# Nanobody substitutions against fructose-bisphosphatase

The target is fructose-bisphosphatase from Mesangiospermae.

Target sequence: MTNEIILSSLQSSGKVAVVASEENDLPVWLCDDGPYVVVTDPLDGSRNIEVSIPTGTIFGIYDRLVELDQLPVEEKAQLNSLQSGSRLVAAGYVLYSSATIFCISFGAGTHGFTLDRSTGEFVLTHPSMQIPPRGQIYSVNDARYFDWPEGLKKYIDTIRQGKGQHPKKYSARYVCSLVADFHRTIIYGGVAMNPRDHLRLVYEANPLSFLAEQAGGRGSDGKTRILSIQPVKLHQRLPLFLGRMEDMLELESYGDVQQKVNPGYDV

Starting nanobody, numbered sequentially rather than by an antibody scheme: QLQLVESGGGLVQAGGSLRLSCTASGSAIYMGWFRQGPGKEREFVAYIRVDDGKTYYADSVKGRFTISRDNAKNTLYLQMNSLKSEDTAVYYCAAVRVRDGRIELVWGKGTRVTVSS

Co-folded model of the target and the binder:
């Protein structure tokens, strides 16, 4: 349903050459005259609906690579969708919660809007967001503690004892909703950590890392800037750490922070 | 820096065969062949994805042309069988690469194929 609405709206706009969606195996070519490429996760956290935990939509926008127009449609659609996050011209999310939040950047800061239900319009409520200096929150699913590498264990132990570069004891928060955990992080600071090879590079990590960078932060896989990673497959997965720049550099200094054992979830 | 050098073009009679080669000096994620006939626009012929070896052909050459790649030599081949006068063209090797986070299409200088009737 959500994916079908997004595809239909993008097609009717006439501005989108191709869309790549978490819900589709392959990118969908829409409009030959469209100047843009859209990557999206139409309903992030869909398992949360049954238990009333927030969900969201994530998107990234690229310029179409016109030099690829000579390629067959299947190949140009795929290659346009595999641009690195450093090429993003815009990214955003919608958070579906007690309020509906629209957060977006065009490369000139990250801005938050709140849906005014009486008018049906989004109102600018958070202009030029900056991840607060020296957060005191860390966010991680600790169910896999015994699978974590020693660098990650040491980092988390250090910051929760108040022995990190910021001399405050960090407190845990974990909603298990990527968009919600990120939205909290951009407003209150700290580190959102997904250490196992699970989240998607193209339509989760790249858009959120773009928003973080436009708010004084960084997205990292634990050693490499997310936006510098060249995608090789549309649905590829990786570790994802998000937060303010100083916290990310501290985390990366521990080295071995990526969870290498990746048992599947039963639920 | 990616360079593409084609070879193997020449004159051949209709119904004959010819094999083109393209040697790449660097890495690519996609390699393929295009051609440009006299007074025509450059058109797609065939491609191969480097990572999984999947191939695709233009309808006009299906069943007659075969694209392949020698991974060890970084060399792309086009075996052209049952050649027709319509296949007369300059054949260009093309590769897609990543440079500084940008996906780019790189071209060879071309090799001429002439099919006489």
């Amino acid at each position: 349903m959500t994916n079908e609405i997004i595809l239909s709206s993008l097609q009717s706009s006439g501005k989108v050459a191709v869309v790549a969606s978490e819900e589709n195996d392959l990118p969908v070519w829409l409009c030959d005259d469209g100047p843009y490429v859209v990557v999206t996760d139409p309903l992030d956290g869909s398992r949360n609906i049954e238990v009333s935990i927030p969900t969201g939509t994530i998107f990234g926008i690229y310029d179409r690579l016109v030099e690829l127009d000579q390629l067959p449609v299947e190949e140009k659609a795929q290659l346009n969708s595999l641009q690195s996050g450093s090429r993003l011209v815009a990214a955003g999310y919608v958070l579906y919660s007690s309020a509906t939040i629209f957060c977006i950047s065009f490369g000139a800061g990250t801005h938050g809007f709140t849906l005014d239900r009486s008018t049906g319009e989004f109102v600018l409520t958070h202009p030029s967001m900056q991840i607060p200096p020296r957060g005191q929150i860390y966010s991680v699913n600790d169910a896999r503690y015994f699978d974590w590498p020693e660098g990650l264990k040491k980092y988390i132990d250090t910051i929760r004892q108040g022995k990190g570069q910021h001399p405050k004891k960090y407190s845990a928060r974990y909603v298990c909703s990527l968009v919600a955990d990120f939205h909290r992080t951009i407003i209150y600071g700290g580190v959102a950590m997904n250490p196992r090879d699970h989240l998607r590079l193209v339509y989760e990590a790249n858009p959120l890392s773009f928003l973080a960078e436009q708010a004084g932060g960084r997205g990292s896989d634990g050693k490499t800037r997310i936006l510098s990673i060249q995608p090789v497959k549309l649905h590829q997965r990786l570790p994802l750490f998000l937060g303010r720049m100083e916290d990310m550099l501290e985390l990366e200094s521990y080295g071995d922070v990526q969870q290498k054992v990746n048992p599947g979830y039963d639920v | 820096q990616l360079q593409l050098v084609e070879s193997g073009g020449g004159l051949v009679q209709a119904g004959g065969s010819l094999r083109l080669s393209c040697t790449a000096s660097g890495s690519a994620i996609y390699m393929g062949w295009f051609r440009q006939g006299p007074g025509k626009e450059r058109e797609f012929v065939a491609y191969i994805r480097v990572d999984d070896g999947k191939t695709y052909y233009a309808d006009s050459v299906k069943g007659r042309f075969t694209i392949s790649r020698d991974n060890a030599k970084n060399t792309l081949y086009l075996q052209m069988n049952s050649l027709k006068s319509e296949d007369t063209a300059v054949y260009y090797c093309a590769a897609v690469r990543v440079r500084d986070g940008r996906i780019e299409l790189v071209w060879g200088k071309g090799t001429r194929v002439t099919v006489s009737s």

Every verdict on binding here is computed from structures that are themselves predicted, and nothing is measured.

## Leucine in place of Ile103

The binder's Ile103 rests against target Leu65, Leu82 and Gln83. What happens with its isomer, leucine?

Prediction: Computed affinity decreases, so the starting design remains the reference, the best design so far. Leu103 keeps target Leu65 and finds Leu79 but loses Leu82 and Gln83, while binder Tyr47 and Tyr56 leave target Pro72. Shape seems to matter here beyond hydrophobicity.

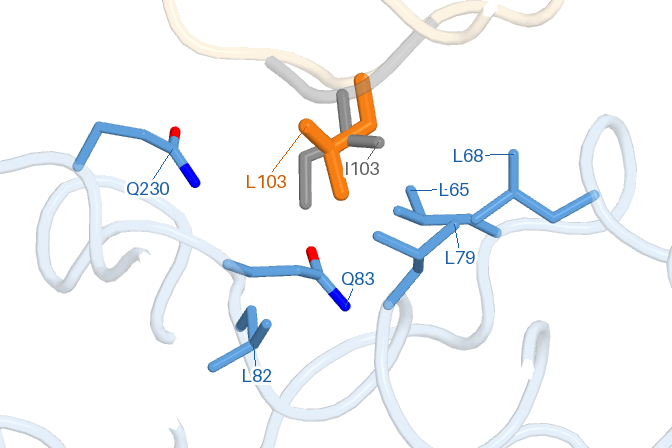
Leucine (orange) in place of Ile103 (gray), with target residues in blue, including Leu65, Leu82 and Gln83. Each close-up shows one of several predicted models, with close polar atoms joined by dashes; only those that persist from model to model count as bonds in the text.

## Leucine in place of Gly101

Binder Gly101 hydrogen-bonds to target Ser84 through its backbone. What does a leucine side chain do here?

Prediction: Modelled affinity increases, and this candidate becomes the reference. The hydrogen bond goes, but Leu101 meets target Ser228, and binder Arg102 settles against target Arg87. The added packing probably outweighs the lost bond.

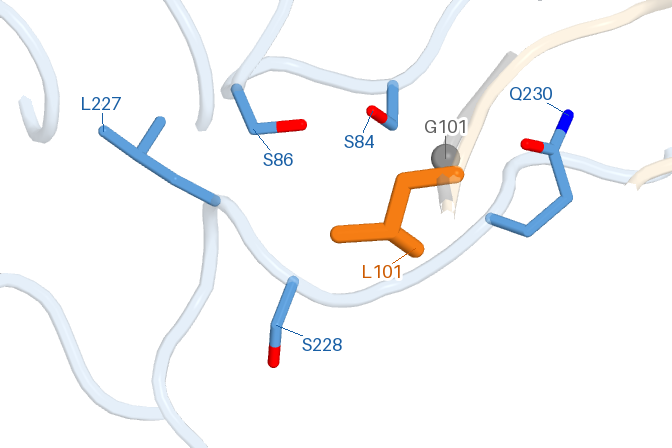
Leucine in place of Gly101, with target Ser84, Ser86 and Ser228.

## Valine in place of Ile103

Binder Ile103 now touches target Leu65, Leu68, Leu82 and Gln83. How does valine, one carbon smaller, compare?

Prediction: Expected affinity decreases sharply, and isoleucine stays. Val103 reaches only target Leu65 and Leu68, apparently too short to span the patch.

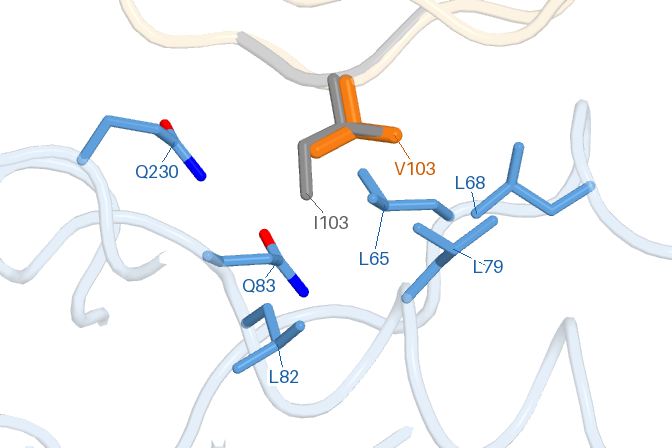
Valine in place of Ile103, with target Leu65, Leu68, Leu82 and Gln83.

## Tryptophan in place of Asp51, glutamate in place of Arg102, methionine in place of Leu105

In the binder, Asp51 has no consistent partner, Arg102 lies against the similarly charged target Arg87, and Leu105 grazes target Glu67, Leu68 and Leu71. What follows from changing all three?

Prediction: There is a large decrease in predicted affinity, and the reference stands. The candidate cannot be placed on the target with confidence, so contacts cannot tell us which substitution is responsible.

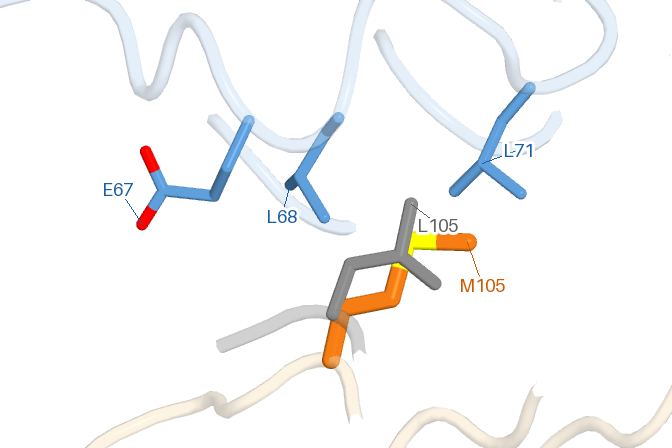
Methionine in place of Leu105, with target Glu67, Leu68 and Leu71.

## Arginine in place of Tyr30, alanine in place of Val98, glutamine in place of Glu104

Binder Tyr30 touches target Glu75 and Leu79, hydrogen-bonding to the glutamate. Binder Val98 meets target Gln230, while Glu104 makes no lasting contact. How does this trio of substitutions fare?

Prediction: Computed affinity increases, and all three carry forward. Arg30 retains the packing and forms a salt bridge with target Glu75, which binder Arg49 now touches too. Ala98 still meets target Gln230, and Gln104 brushes target Glu67. The charge pairing is a plausible cause, though no substitution is tested alone.

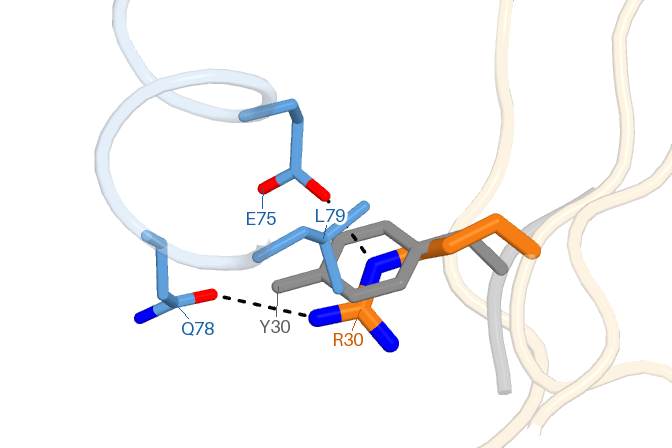
Arginine in place of Tyr30, with target Glu75, Gln78 and Leu79.

## Arginine in place of Leu105

Binder Leu105 now leans on target Glu67. What if a positive side chain takes its place?

Prediction: Modelled affinity decreases steeply, so leucine is kept. Arg105 forms no salt bridge and only skims target Gln70, while the binder loses contacts with target Leu71, Ser228 and Gln230 and gains others. Arginine may be shifting the whole pose.

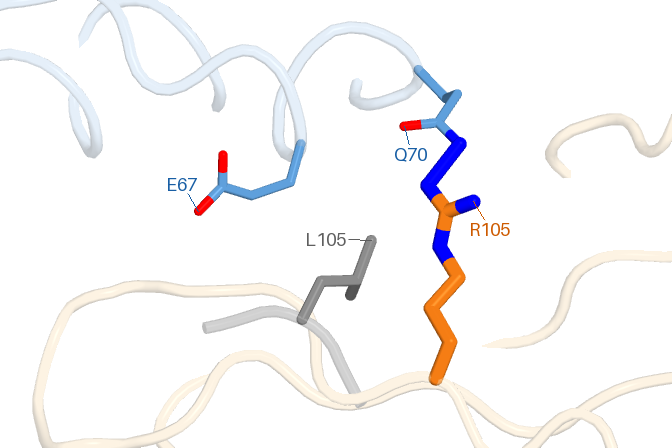
Arginine in place of Leu105, with the old binder overlaid on the new pose beside target Glu67 and Gln70.

## Lysine in place of Arg30

Binder Arg30 pairs with target Glu75 and touches Leu79. Does lysine, with the same charge, behave the same way?

Prediction: A large decrease in expected affinity leaves the reference unchanged. No reliable pose emerges, so the reason is uncertain. Arginine's longer reach and broad hydrogen-bonding group may supply something charge alone does not.

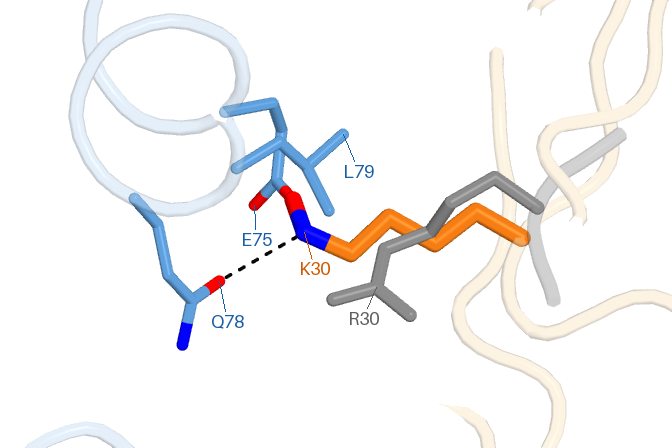
Lysine in place of Arg30, with target Glu75, Gln78 and Leu79.

## Methionine in place of Ile103

Binder Ile103 still sits against target Leu65, Leu68, Leu82 and Gln83. How does a longer, flexible methionine suit them?

Prediction: Computed affinity decreases greatly, and the candidate is set aside. Met103 gains target Leu79 but gives up Leu68 and Gln83, and binder Arg30 and Arg49 lose their packing against target Glu75. An unbranched chain may seat the binder less well.

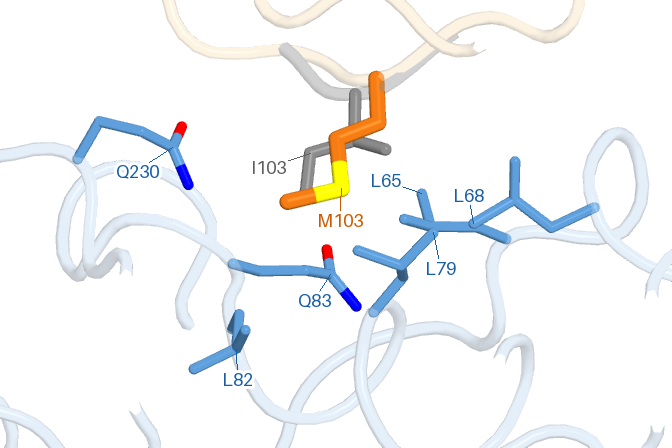
Methionine in place of Ile103, with target Leu65, Leu79 and Leu82.

## Valine in place of Ile103, alongside Arg30

Binder Ile103 has the same partners as in the earlier valine candidate, but the reference has changed elsewhere. Does that alter the answer?

Prediction: Again predicted affinity decreases sharply, and isoleucine remains. Val103 holds only target Leu65, which supports the idea that it lacks reach.

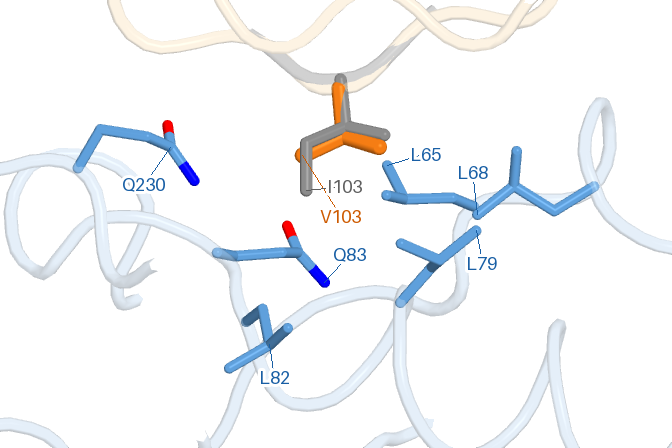
Valine in place of Ile103, with target Leu65, Leu82 and Gln83.

## Isoleucine in place of Ala98

Binder Ala98 touches target Gln230. What does the extra bulk of isoleucine do?

Prediction: An increase in modelled affinity makes this the reference. Ile98 keeps the same partner, while binder Tyr47 gains a hydrogen bond to target Glu75 and the Leu101 backbone gains one to target Ser84. The larger side chain may steady the binding loop.

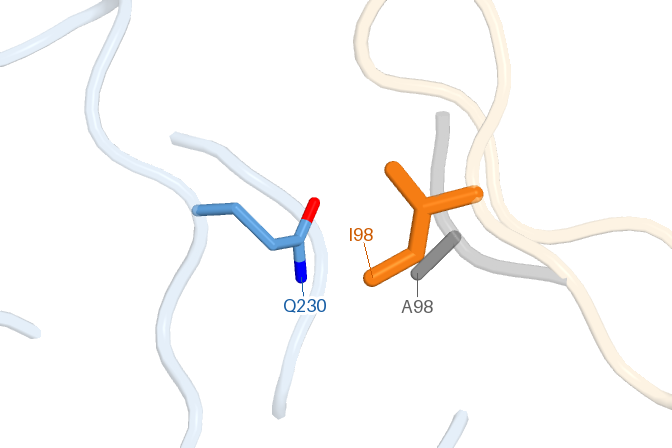
Isoleucine in place of Ala98, with target Gln230.

## Glutamine in place of Arg30, serine in place of Arg49, methionine in place of Leu101

Both binder arginines form salt bridges with target Glu75, and Leu101 contacts target Ser84 and Ser228. What comes of replacing them together?

Prediction: Expected affinity decreases by a wide margin, and none is kept. Gln30 hydrogen-bonds to target Glu75, Ser49 has no stable partner, and Met101 meets target Ser86 and Ser228. Losing both bridges probably hurts, despite a new one between binder Arg102 and target Glu67, but the effects cannot be separated.

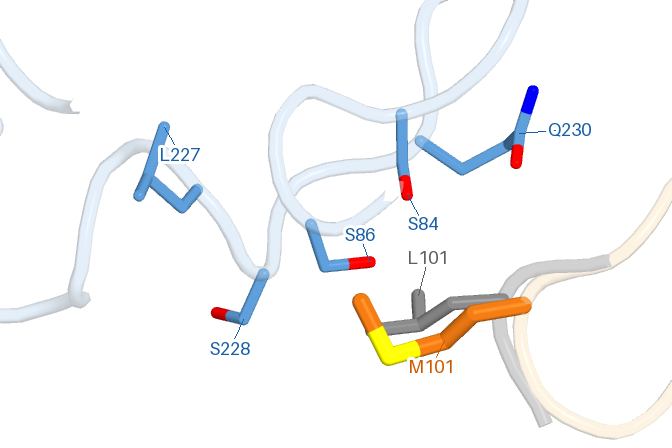
Methionine in place of Leu101, with target Ser84, Ser86 and Ser228.

## Histidine in place of Ile103

In this reference, binder Ile103 contacts target Leu65 and Gln83. How does a polar ring fare there?

Prediction: Computed affinity decreases, so the reference holds. His103 touches target Leu65, Leu79 and Leu82 but misses Gln83, as leucine, valine and methionine do. Isoleucine's particular shape seems to fit this mostly hydrophobic patch best.

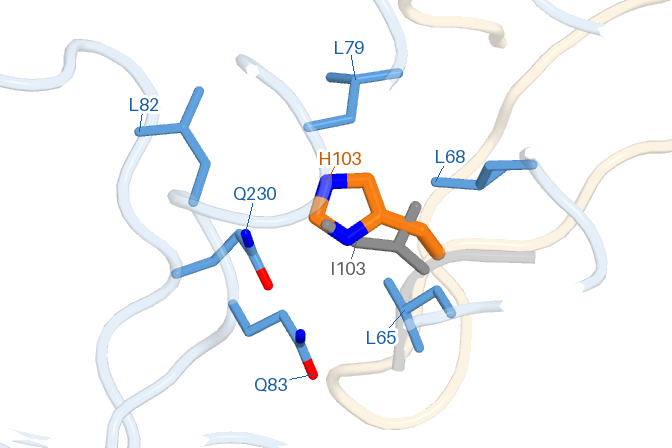
Histidine in place of Ile103, with target Leu65, Leu79, Leu82 and Gln83.

## Glutamine in place of Arg102

Binder Arg102 lies against target Arg87, positive beside positive. What changes with neutral glutamine?

Prediction: Modelled affinity is about the same, and arginine stays. Gln102 keeps the contact without the like charge, suggesting that the repulsion costs little.

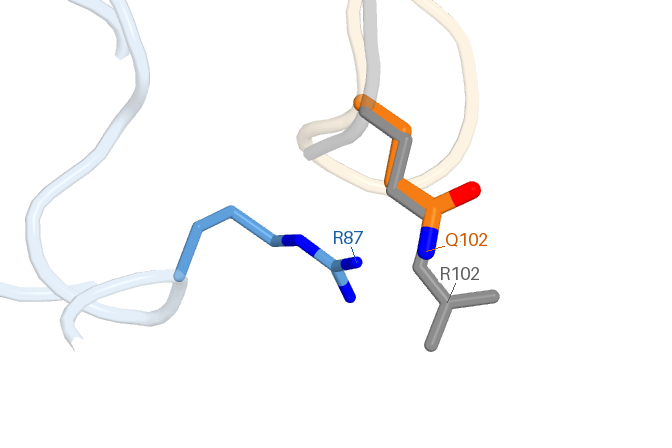
Glutamine in place of Arg102, with target Arg87.

## Phenylalanine in place of Tyr47

Binder Tyr47 rests on target Leu71 and Glu75 and hydrogen-bonds to the latter. How much does its hydroxyl matter?

Prediction: Little changes in expected affinity, and tyrosine is retained. Phe47 loses the bond but keeps both neighbours and adds target Pro72, so ring packing may be enough.

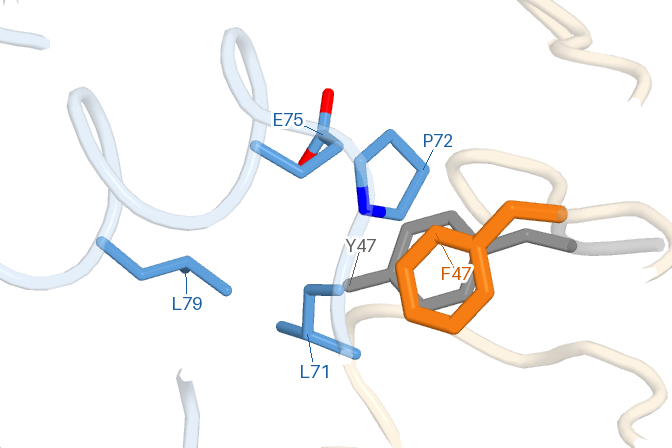
Phenylalanine in place of Tyr47, with target Leu71, Pro72 and Glu75.

## What does this target want from a binder?

The best design overall has arginine in place of Tyr30, isoleucine in place of Val98, leucine in place of Gly101 and glutamine in place of Glu104. Its predicted affinity is far above the starting design's, and its interface is modelled with confidence.

Final sequence: QLQLVESGGGLVQAGGSLRLSCTASGSAIRMGWFRQGPGKEREFVAYIRVDDGKTYYADSVKGRFTISRDNAKNTLYLQMNSLKSEDTAVYYCAAVRIRDLRIQLVWGKGTRVTVSS

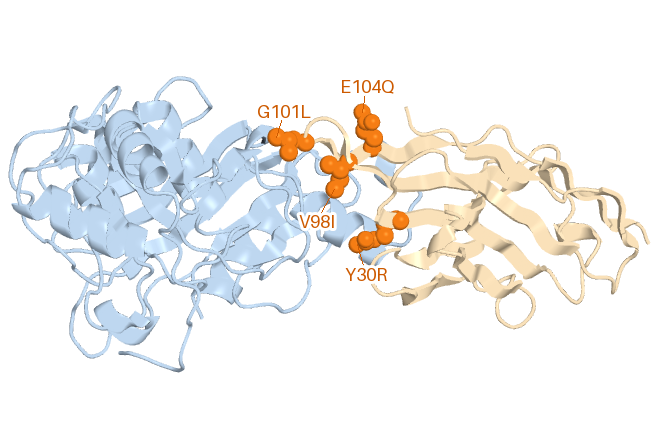
The final complex, with the target pale blue, the binder pale orange and side chains that differ from the start as orange spheres.

The predictions favor surrounding target Glu75 with salt bridges from binder Arg30 and Arg49, supported by Tyr47 and Tyr56. They also favor sizeable aliphatic side chains in the binding loop: Ile98 against target Gln230, Leu101 against target Ser84 and Ser228, and especially Ile103 against target Leu65 and Gln83.

They tolerate phenylalanine at binder position 47 and glutamine at 102. They argue against lysine at 30, arginine at 105, and leucine, valine, methionine or histidine at 103. At positions 30 and 103, similar chemistry appears insufficient without the matching shape.